A tryptophan sat on a strand of the target, a DUF3127 domain-containing protein, as the bulkiest residue of a site that also took in phenylalanines, arginines and a largely polar loop. The binder was a helical minibinder of 72 residues.

Target sequence: MFEITGVLKLKKDEQKVSDTFKKREFVLTDNSSNYPQHILFQLTNDRCSRLDEFNPGDGMKVSFFIRGREWQSKEGQIRYFTSLDAWKVERAGEKTSGSDNSSSKAETQTADSLPADEHDDLPF

Starting binder sequence: SSLREEILELAERIVDIAEEYADKHEAFEYIKEEAEEIGDAAKKDPDEGLEYYFDYVESLFEILEELIEKNS

Structure prediction before any mutation:
């Protein structure tokens, strides 16, 4: 189980995966080191609306799972995809006053989501 | 098809198990709700999307097992 606190950088629009399944991506900036990390997360279905109450610049704590899968093309090429699936988002201050470092510092990086960009181009 | 049936069976199993553990951690409710949504999608959507739903529901089951281990 992973948690990270950062600043909301970007909310993407909802993407319809199918008639009955949707997702919404957002980017959190983690400033805990000298090299800020911009980390992509996603929410699904009814949780997508939870971003409506946040604006870019707000402090935010994200609880998430790491989901990975292997995909093989018809030509036999294998690709791996990783996503950070947020199951809870909470308002947080800018933070840093570590009175009690309640969570371990698991820094999870993102990375190889599908070679998708900001368009509706997931191959579902 | 058999893939659709496999998705539905696993989703239903995840729902039952996550419901049993709902008091232990609020993430079990998330897992239950996601499995219900995947099951609903697999019932209604054309065959083209089923491999995505299957991969997702398998991942959810692995996450469920890990969460049980940490909260049992």

All structures and effects on binding described here came from computed models of the complex, and none was measured. Each mutant was made from the parent sequence, meaning the best binder up to that point.

## Mutant 1: A41L

The A41L variant was predicted to lose affinity for the target. The change enlarged a small side chain in helix 2, but neither the starting binder nor the mutant could be placed reliably on the target, so no contact explained the loss.

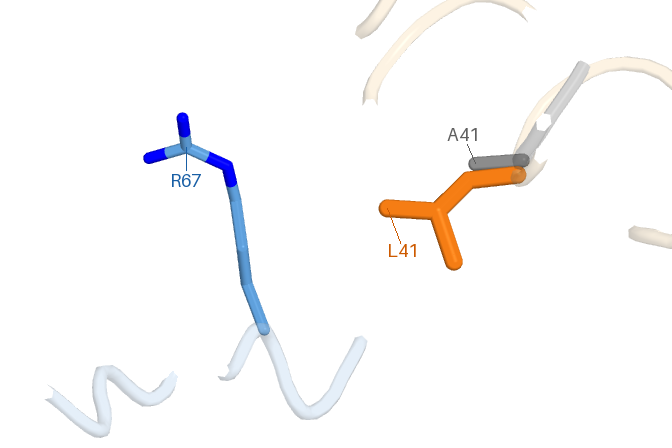
A41L near target R67, with the old binder laid onto the new pose, the old side chain in gray, the new in orange and the target in blue. Each close-up shows one of several predicted models, with close polar atoms joined by dashes; a bond that most other predictions lack is treated as absent in the text.

## Mutant 2: E26V+Y52F+I63V

For E26V+Y52F+I63V, modelled binding deteriorated. Helix 2 gave up a charge at position 26, while helix 3 lost a hydroxyl at 52 and a methyl group at 63. With the pose still uncertain, the cause stayed open.

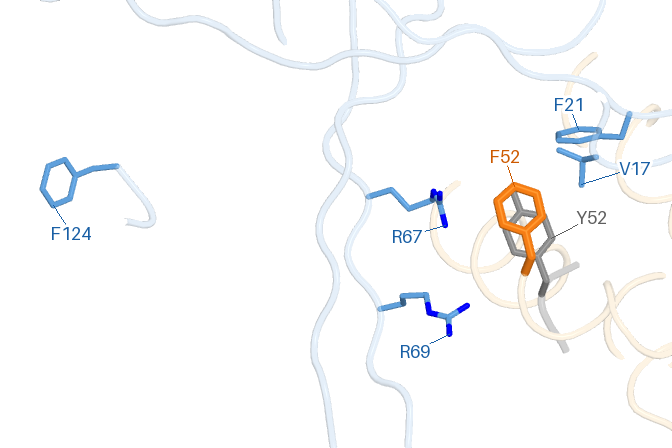
Y52F with target V17, F21, R67, R69 and F124.

## Mutant 3: Y56S+L67F

Per the model, binding after Y56S+L67F moved downward. Helix 3 lost an aromatic ring at one position and acquired one at another, again without a trustworthy complex to interpret. The starting binder remained the parent sequence.

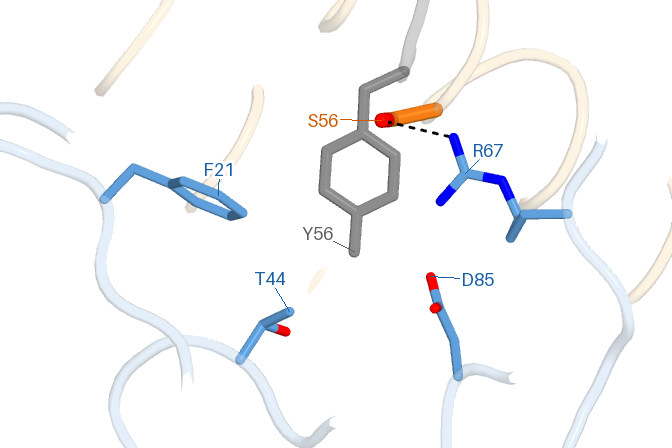
Y56S with target F21, T44, R67 and D85.

## Mutant 4: I31L+S59D+I63N

The I31L+S59D+I63N variant was predicted to gain a great deal of affinity, and a well-defined pose appeared for the first time. Binder L31 in helix 2 and N63 in helix 3 both rested against target F65. Binder D59, also in helix 3, lay along target R67 and formed salt bridges with target R67 and R69.

A carboxylate suits a pair of arginines, and leucine suits a phenyl ring, but this mutant alone could not apportion the credit. All three changes were carried forward.

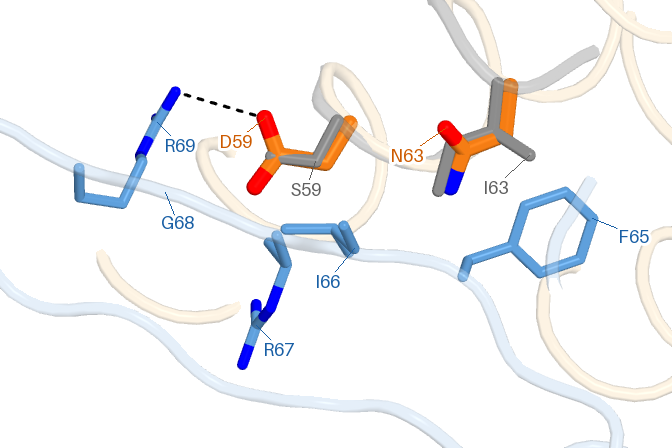
S59D+I63N with target F65, I66, R67, G68 and R69.

## Mutant 5: E33D+K70A

For E33D+K70A, computed binding improved. In helix 2, the shorter D33 kept the salt bridge that glutamate had made with target R47. In helix 3, K70 had only grazed target M1, and alanine made no lasting contact. These small differences did not reveal which change helped, and both entered the parent sequence.

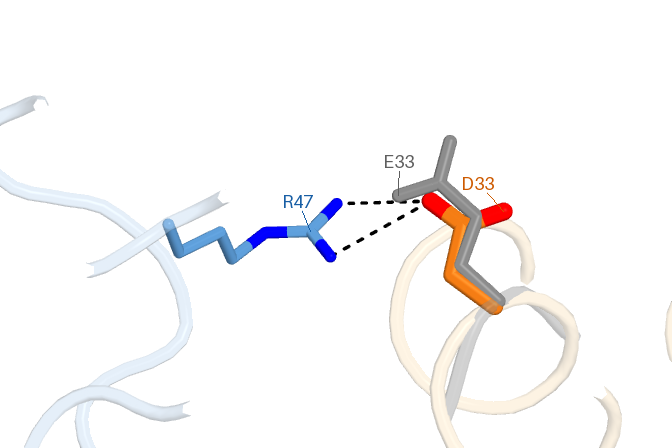
E33D with target R47.

## Mutant 6: N63I

Modelled binding after N63I moved neither up nor down to any clear degree. The restored isoleucine in helix 3 lay against target F65 as asparagine had, although binder L31 lost its contact with that ring. This suggested that the large gain in mutant 4 owed more to S59D or I31L than to I63N. The parent sequence kept N63.

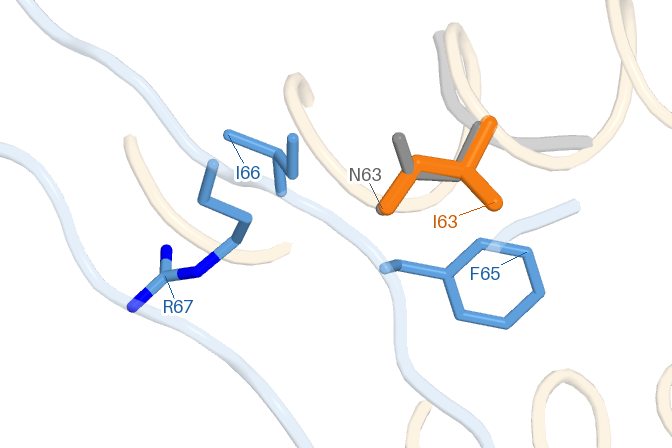
N63I with target F65, I66 and R67.

## Mutant 7: E29D

The E29D variant was expected to keep roughly the affinity of the parent sequence. Either acid at this helix 2 position merely brushed target R47, so side-chain length probably mattered little. The change was not taken up.

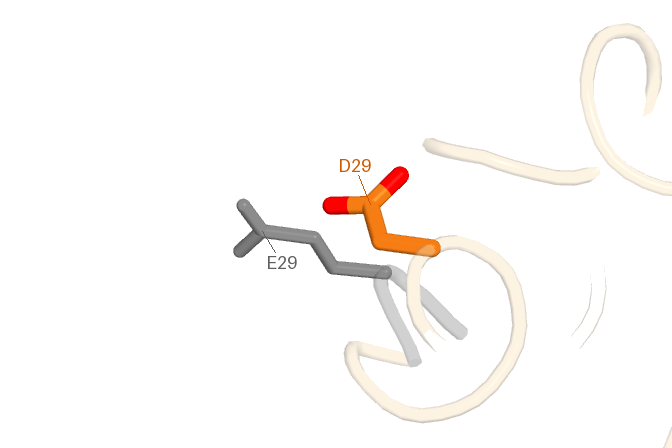
E29D, with no target residue near enough to be drawn.

## Mutant 8: Y30L+E34S

For Y30L+E34S, predicted binding deteriorated sharply. In helix 2 of the parent sequence, Y30 had nestled against target R47, F65 and W87, while E34 had hydrogen-bonded to target T44 and N45. The mutant had no reliable pose. Leucine lacks the broad face of tyrosine and serine the reach of glutamate, and the two effects could not be separated here.

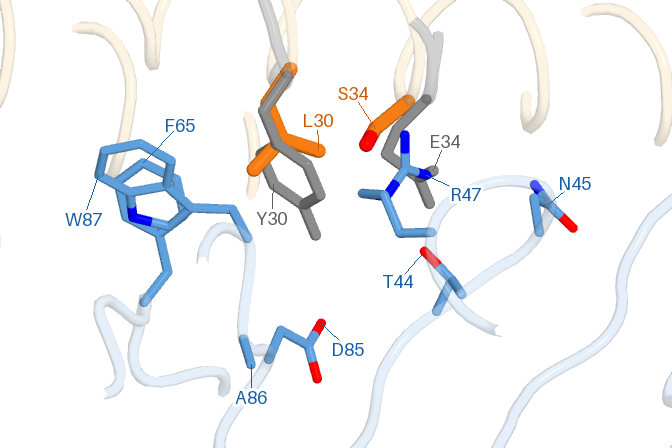
Y30L+E34S with target T44, N45, R47, F65, D85, A86 and W87.

## Mutant 9: A27L+E58K

Per the model, binding after A27L+E58K moved far downward, and the binder's placement became uncertain. A27 in helix 2 had sat against target W87, where leucine may have been too large. E58 in helix 3 had held no stable contact, though reversing a charge beside binder D59 could have weakened the attraction to the target's arginines. Either change might have been responsible.

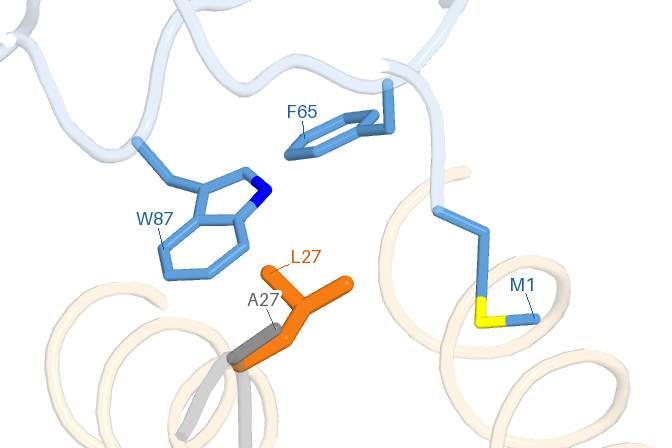
A27L with target M1, F65 and W87.

## Mutant 10: D55W

The D55W variant was predicted to lose affinity heavily. D55 in helix 3 had leaned on target R69 and formed a salt bridge with it. Tryptophan spread across both target R67 and R69 but could not pair with their charges. Apparently this basic patch gained more from an acid than from extra aromatic surface.

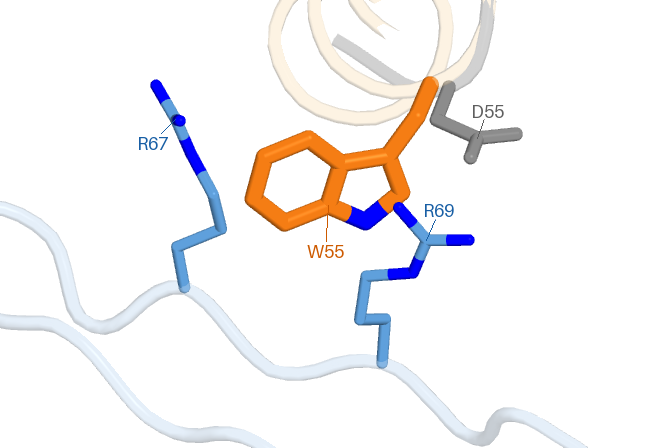
D55W with target R67 and R69.

## Mutant 11: D45Q

For D45Q, computed binding weakened. Binder D45, in the loop between helices 2 and 3, had hydrogen-bonded to target S18, whereas the longer, neutral glutamine found no steady partner. Binder K44 settled against target T20, which seemingly did not make up for the lost bond.

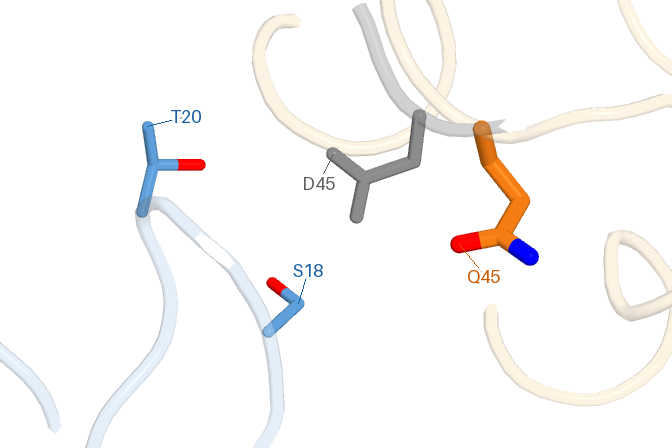
D45Q with target S18 and T20.

## Mutant 12: E34N

Modelled binding after E34N stayed about level. The helix 2 glutamate's hydrogen bonds to target T44 and N45 gave way to glancing contacts with target F21, T44 and R47, and binder D33 lost its salt bridge. However, binder E37 picked up target N45 and R47, and binder Y56 hydrogen-bonded to target D85, perhaps in compensation.

This tolerance hinted that Y30L had been the costlier change in mutant 8, although serine at 34 was never tried alone. E34 was retained.

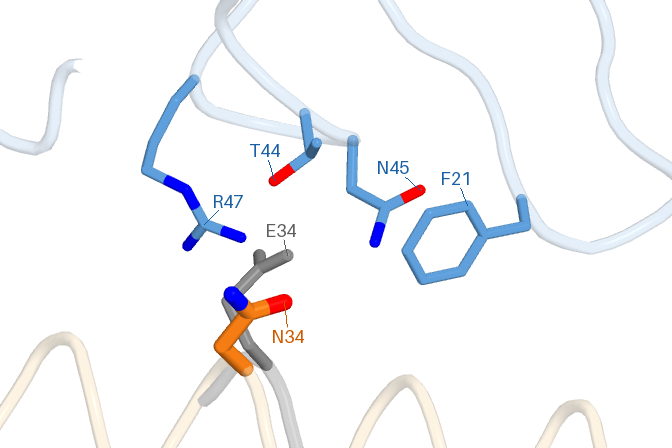
E34N with target F21, T44, N45 and R47.

## Mutant 13: E37Y

The E37Y variant was predicted to gain affinity. E37 in helix 2 had touched target F21 and N45, but its charge lay close to that of target D46. Tyrosine kept both contacts and added target T20. Relief of the repulsion and a broader packing surface were both plausible reasons, and Y37 joined the parent sequence.

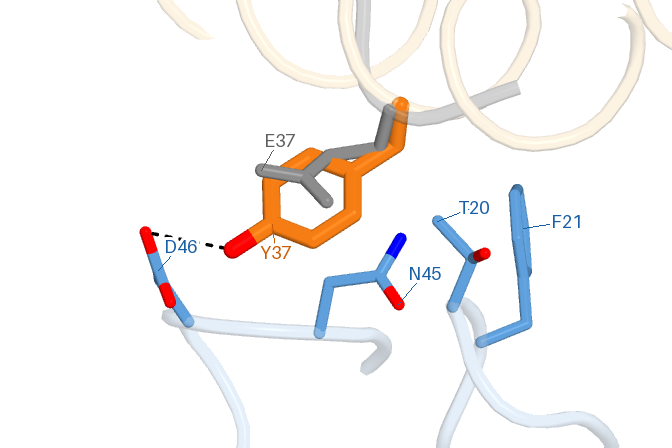
E37Y with target T20, F21, N45 and D46.

## Mutant 14: H25V+I38Y

For H25V+I38Y, modelled binding deteriorated badly, leaving no dependable pose. Binder H25, in the loop before helix 2, had rested on target W87, while I38 in helix 2 had no consistent target contact. Losing the histidine ring may have hurt, or tyrosine may have crowded its neighbours.

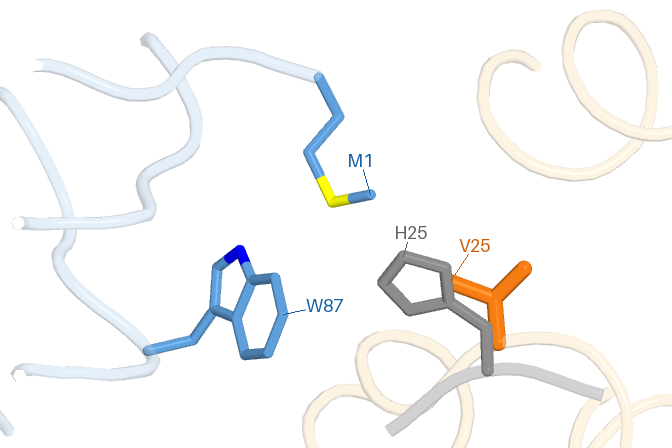
H25V with target M1 and W87.

## Mutant 15: A27T+Y37F+Y56V

Per the model, binding after A27T+Y37F+Y56V fell steeply, and the complex was no longer well defined. In helix 2, A27 had met target W87, and Y37 had met target T20, F21 and N45. In helix 3, Y56 had lain against target F21 and R67. Added bulk, a missing hydroxyl and a missing ring thus altered three interface positions at once, and none could be singled out.

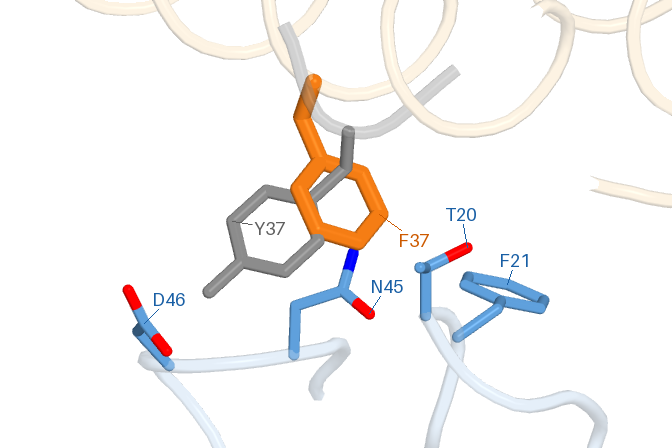
Y37F with target T20, F21, N45 and D46.

## Mutant 16: G49H

The G49H variant was computed to gain affinity. Glycine, early in helix 3, had offered the target no steady contact, whereas histidine reached target S18. Elsewhere, binder D45 gained a hydrogen bond to the backbone of target T20, binder Y52 met target V17, and binder Y56 hydrogen-bonded to target T44.

The histidine may have seated the target's loop more snugly, and replacing glycine may also have steadied the helix. H49 was carried forward.

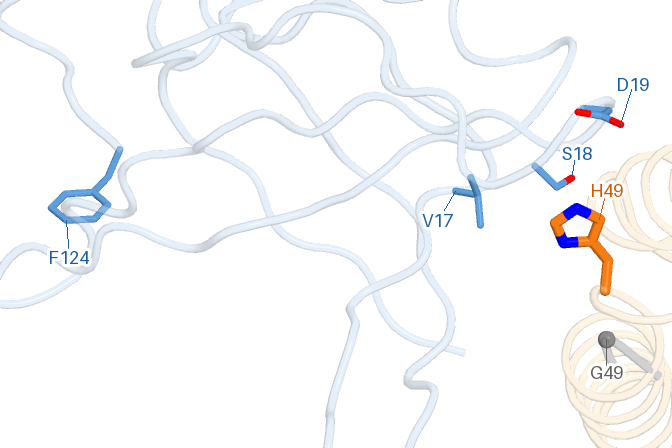
G49H with target V17, S18, D19 and F124.

## Mutant 17: Y30W+P46G+Y53F

For Y30W+P46G+Y53F, predicted binding persisted essentially unchanged. W30 in helix 2 covered target R47, F65 and W87 as tyrosine had. In the binder's loop, glycine gave up proline's faint contact with target D19. In helix 3, F53 stayed on target F21 and still touched target S18, but without tyrosine's hydrogen bond.

Binder D45 gained packing against target S18, D19 and T20, while binder L31 left target F65 and binder Y37 lost a hydrogen bond to the backbone of target T20. Gains and losses may have cancelled, and the parent sequence stood.

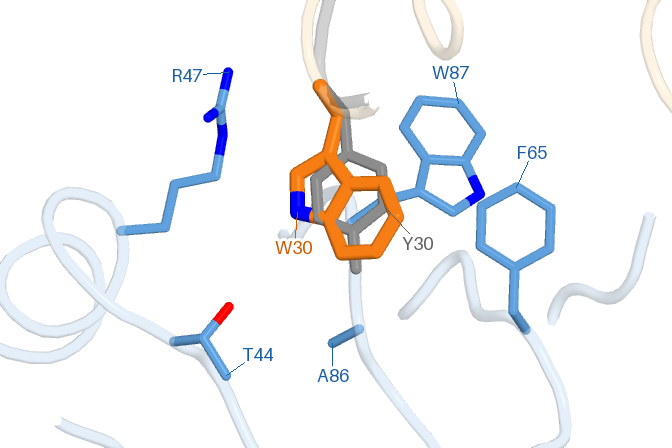
Y30W with target T44, R47, F65, A86 and W87, the old binder laid onto the new pose.

## Mutant 18: D40K

Modelled binding after D40K showed no clear movement. D40 in helix 2 had no regular partner on the target, and lysine only skimmed target T20. Binder Y37 and A41 gained contact with target F21 as binder Y52 lost it. Binder Y37 also hydrogen-bonded to target D46, but both it and binder D45 let go of the backbone of target T20. The exchange seemed roughly even, and D40 stayed.

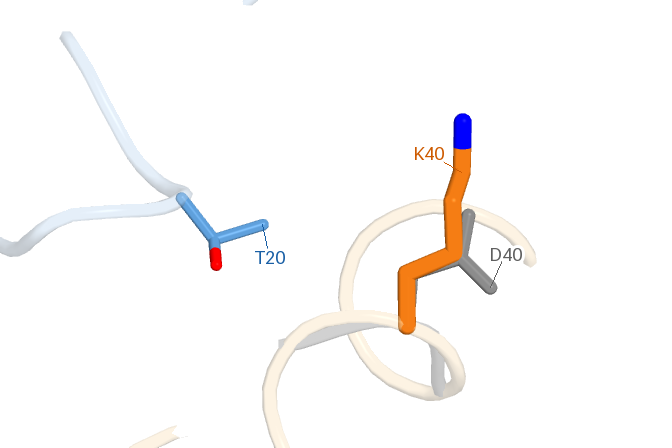
D40K with target T20, the old binder laid onto the new pose.

## Mutant 19: Y30W

The Y30W variant was predicted to lose affinity. Tryptophan in helix 2 again kept tyrosine's contacts with target R47, F65 and W87, but binder L31 came off target F65 and binder D45 lost its bond to the backbone of target T20.

The larger ring may have nudged the binder out of register, although each of those losses had been tolerated in other mutants. By inference, P46G, Y53F or both had offset the cost in mutant 17. Y30 was kept.

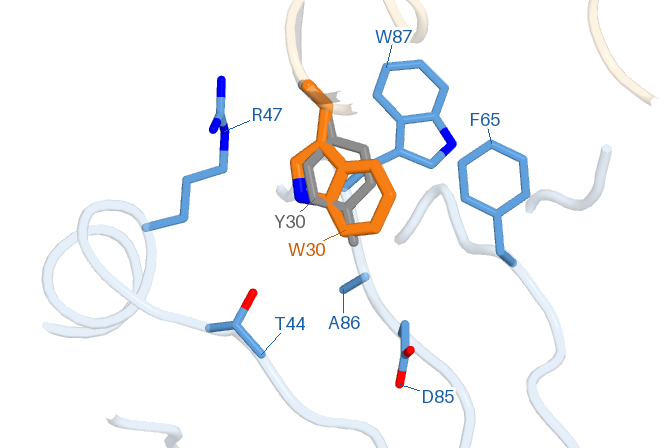
Y30W with target T44, R47, F65, D85, A86 and W87.

## The best design and what the predictions favored

The best design was mutant 16, which carried I31L+E33D+E37Y+G49H+S59D+I63N+K70A and was predicted to bind far better than the start, through a confidently modelled interface.

Final binder sequence: SSLREEILELAERIVDIAEEYADKHEAFEYLKDEAEYIGDAAKKDPDEHLEYYFDYVEDLFENLEELIEANS

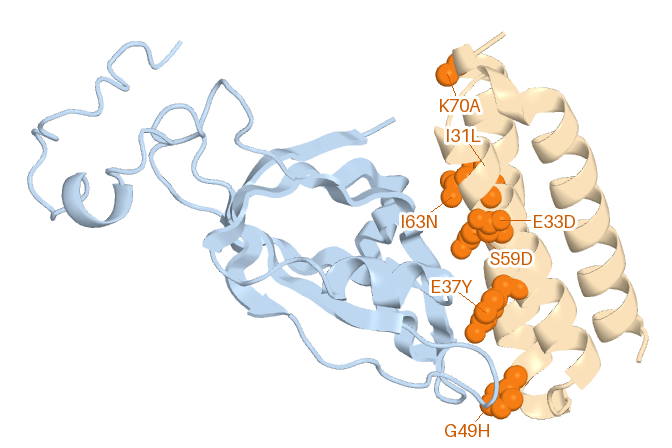
The whole final complex, with the target pale blue, the binder pale orange and side chains that differ from the start as orange spheres.

Around target W87 and F65, the predictions favored closely fitted packing: tyrosine at binder position 30, preferred over tryptophan as a single change, supported by binder H25, a small A27 and L31. Binder position 63 accepted either asparagine or isoleucine.

Opposite the target's basic residues, they favored acids. Binder D59 paired with target R67, binder D33 with target R47 and binder E26 with target K88. Aspartate was also strongly preferred over tryptophan at binder position 55, although its earlier salt bridge to target R69 was not among the final contacts.

Along the target's loop from V17 to F21 and at target T44 and N45, they favored rings and hydrogen-bonding groups. Binder Y37 and H49 each improved predicted binding as single changes. Binder Y52, Y53 and Y56 gathered around target F21, and binder E34 and D45 supplied hydrogen bonds, with asparagine tolerated at 34. Peripheral binder positions 29 and 40 were indifferent to the changes tried.

The predictions argued against glutamate at binder position 37 beside target D46, glutamine at 45, and trading a salt bridge for bulk. They also disfavored every combination that put a nonaromatic replacement at binder position 25, 27 or 30, which suggested, without isolating the cause, that the fit around target W87 was best preserved.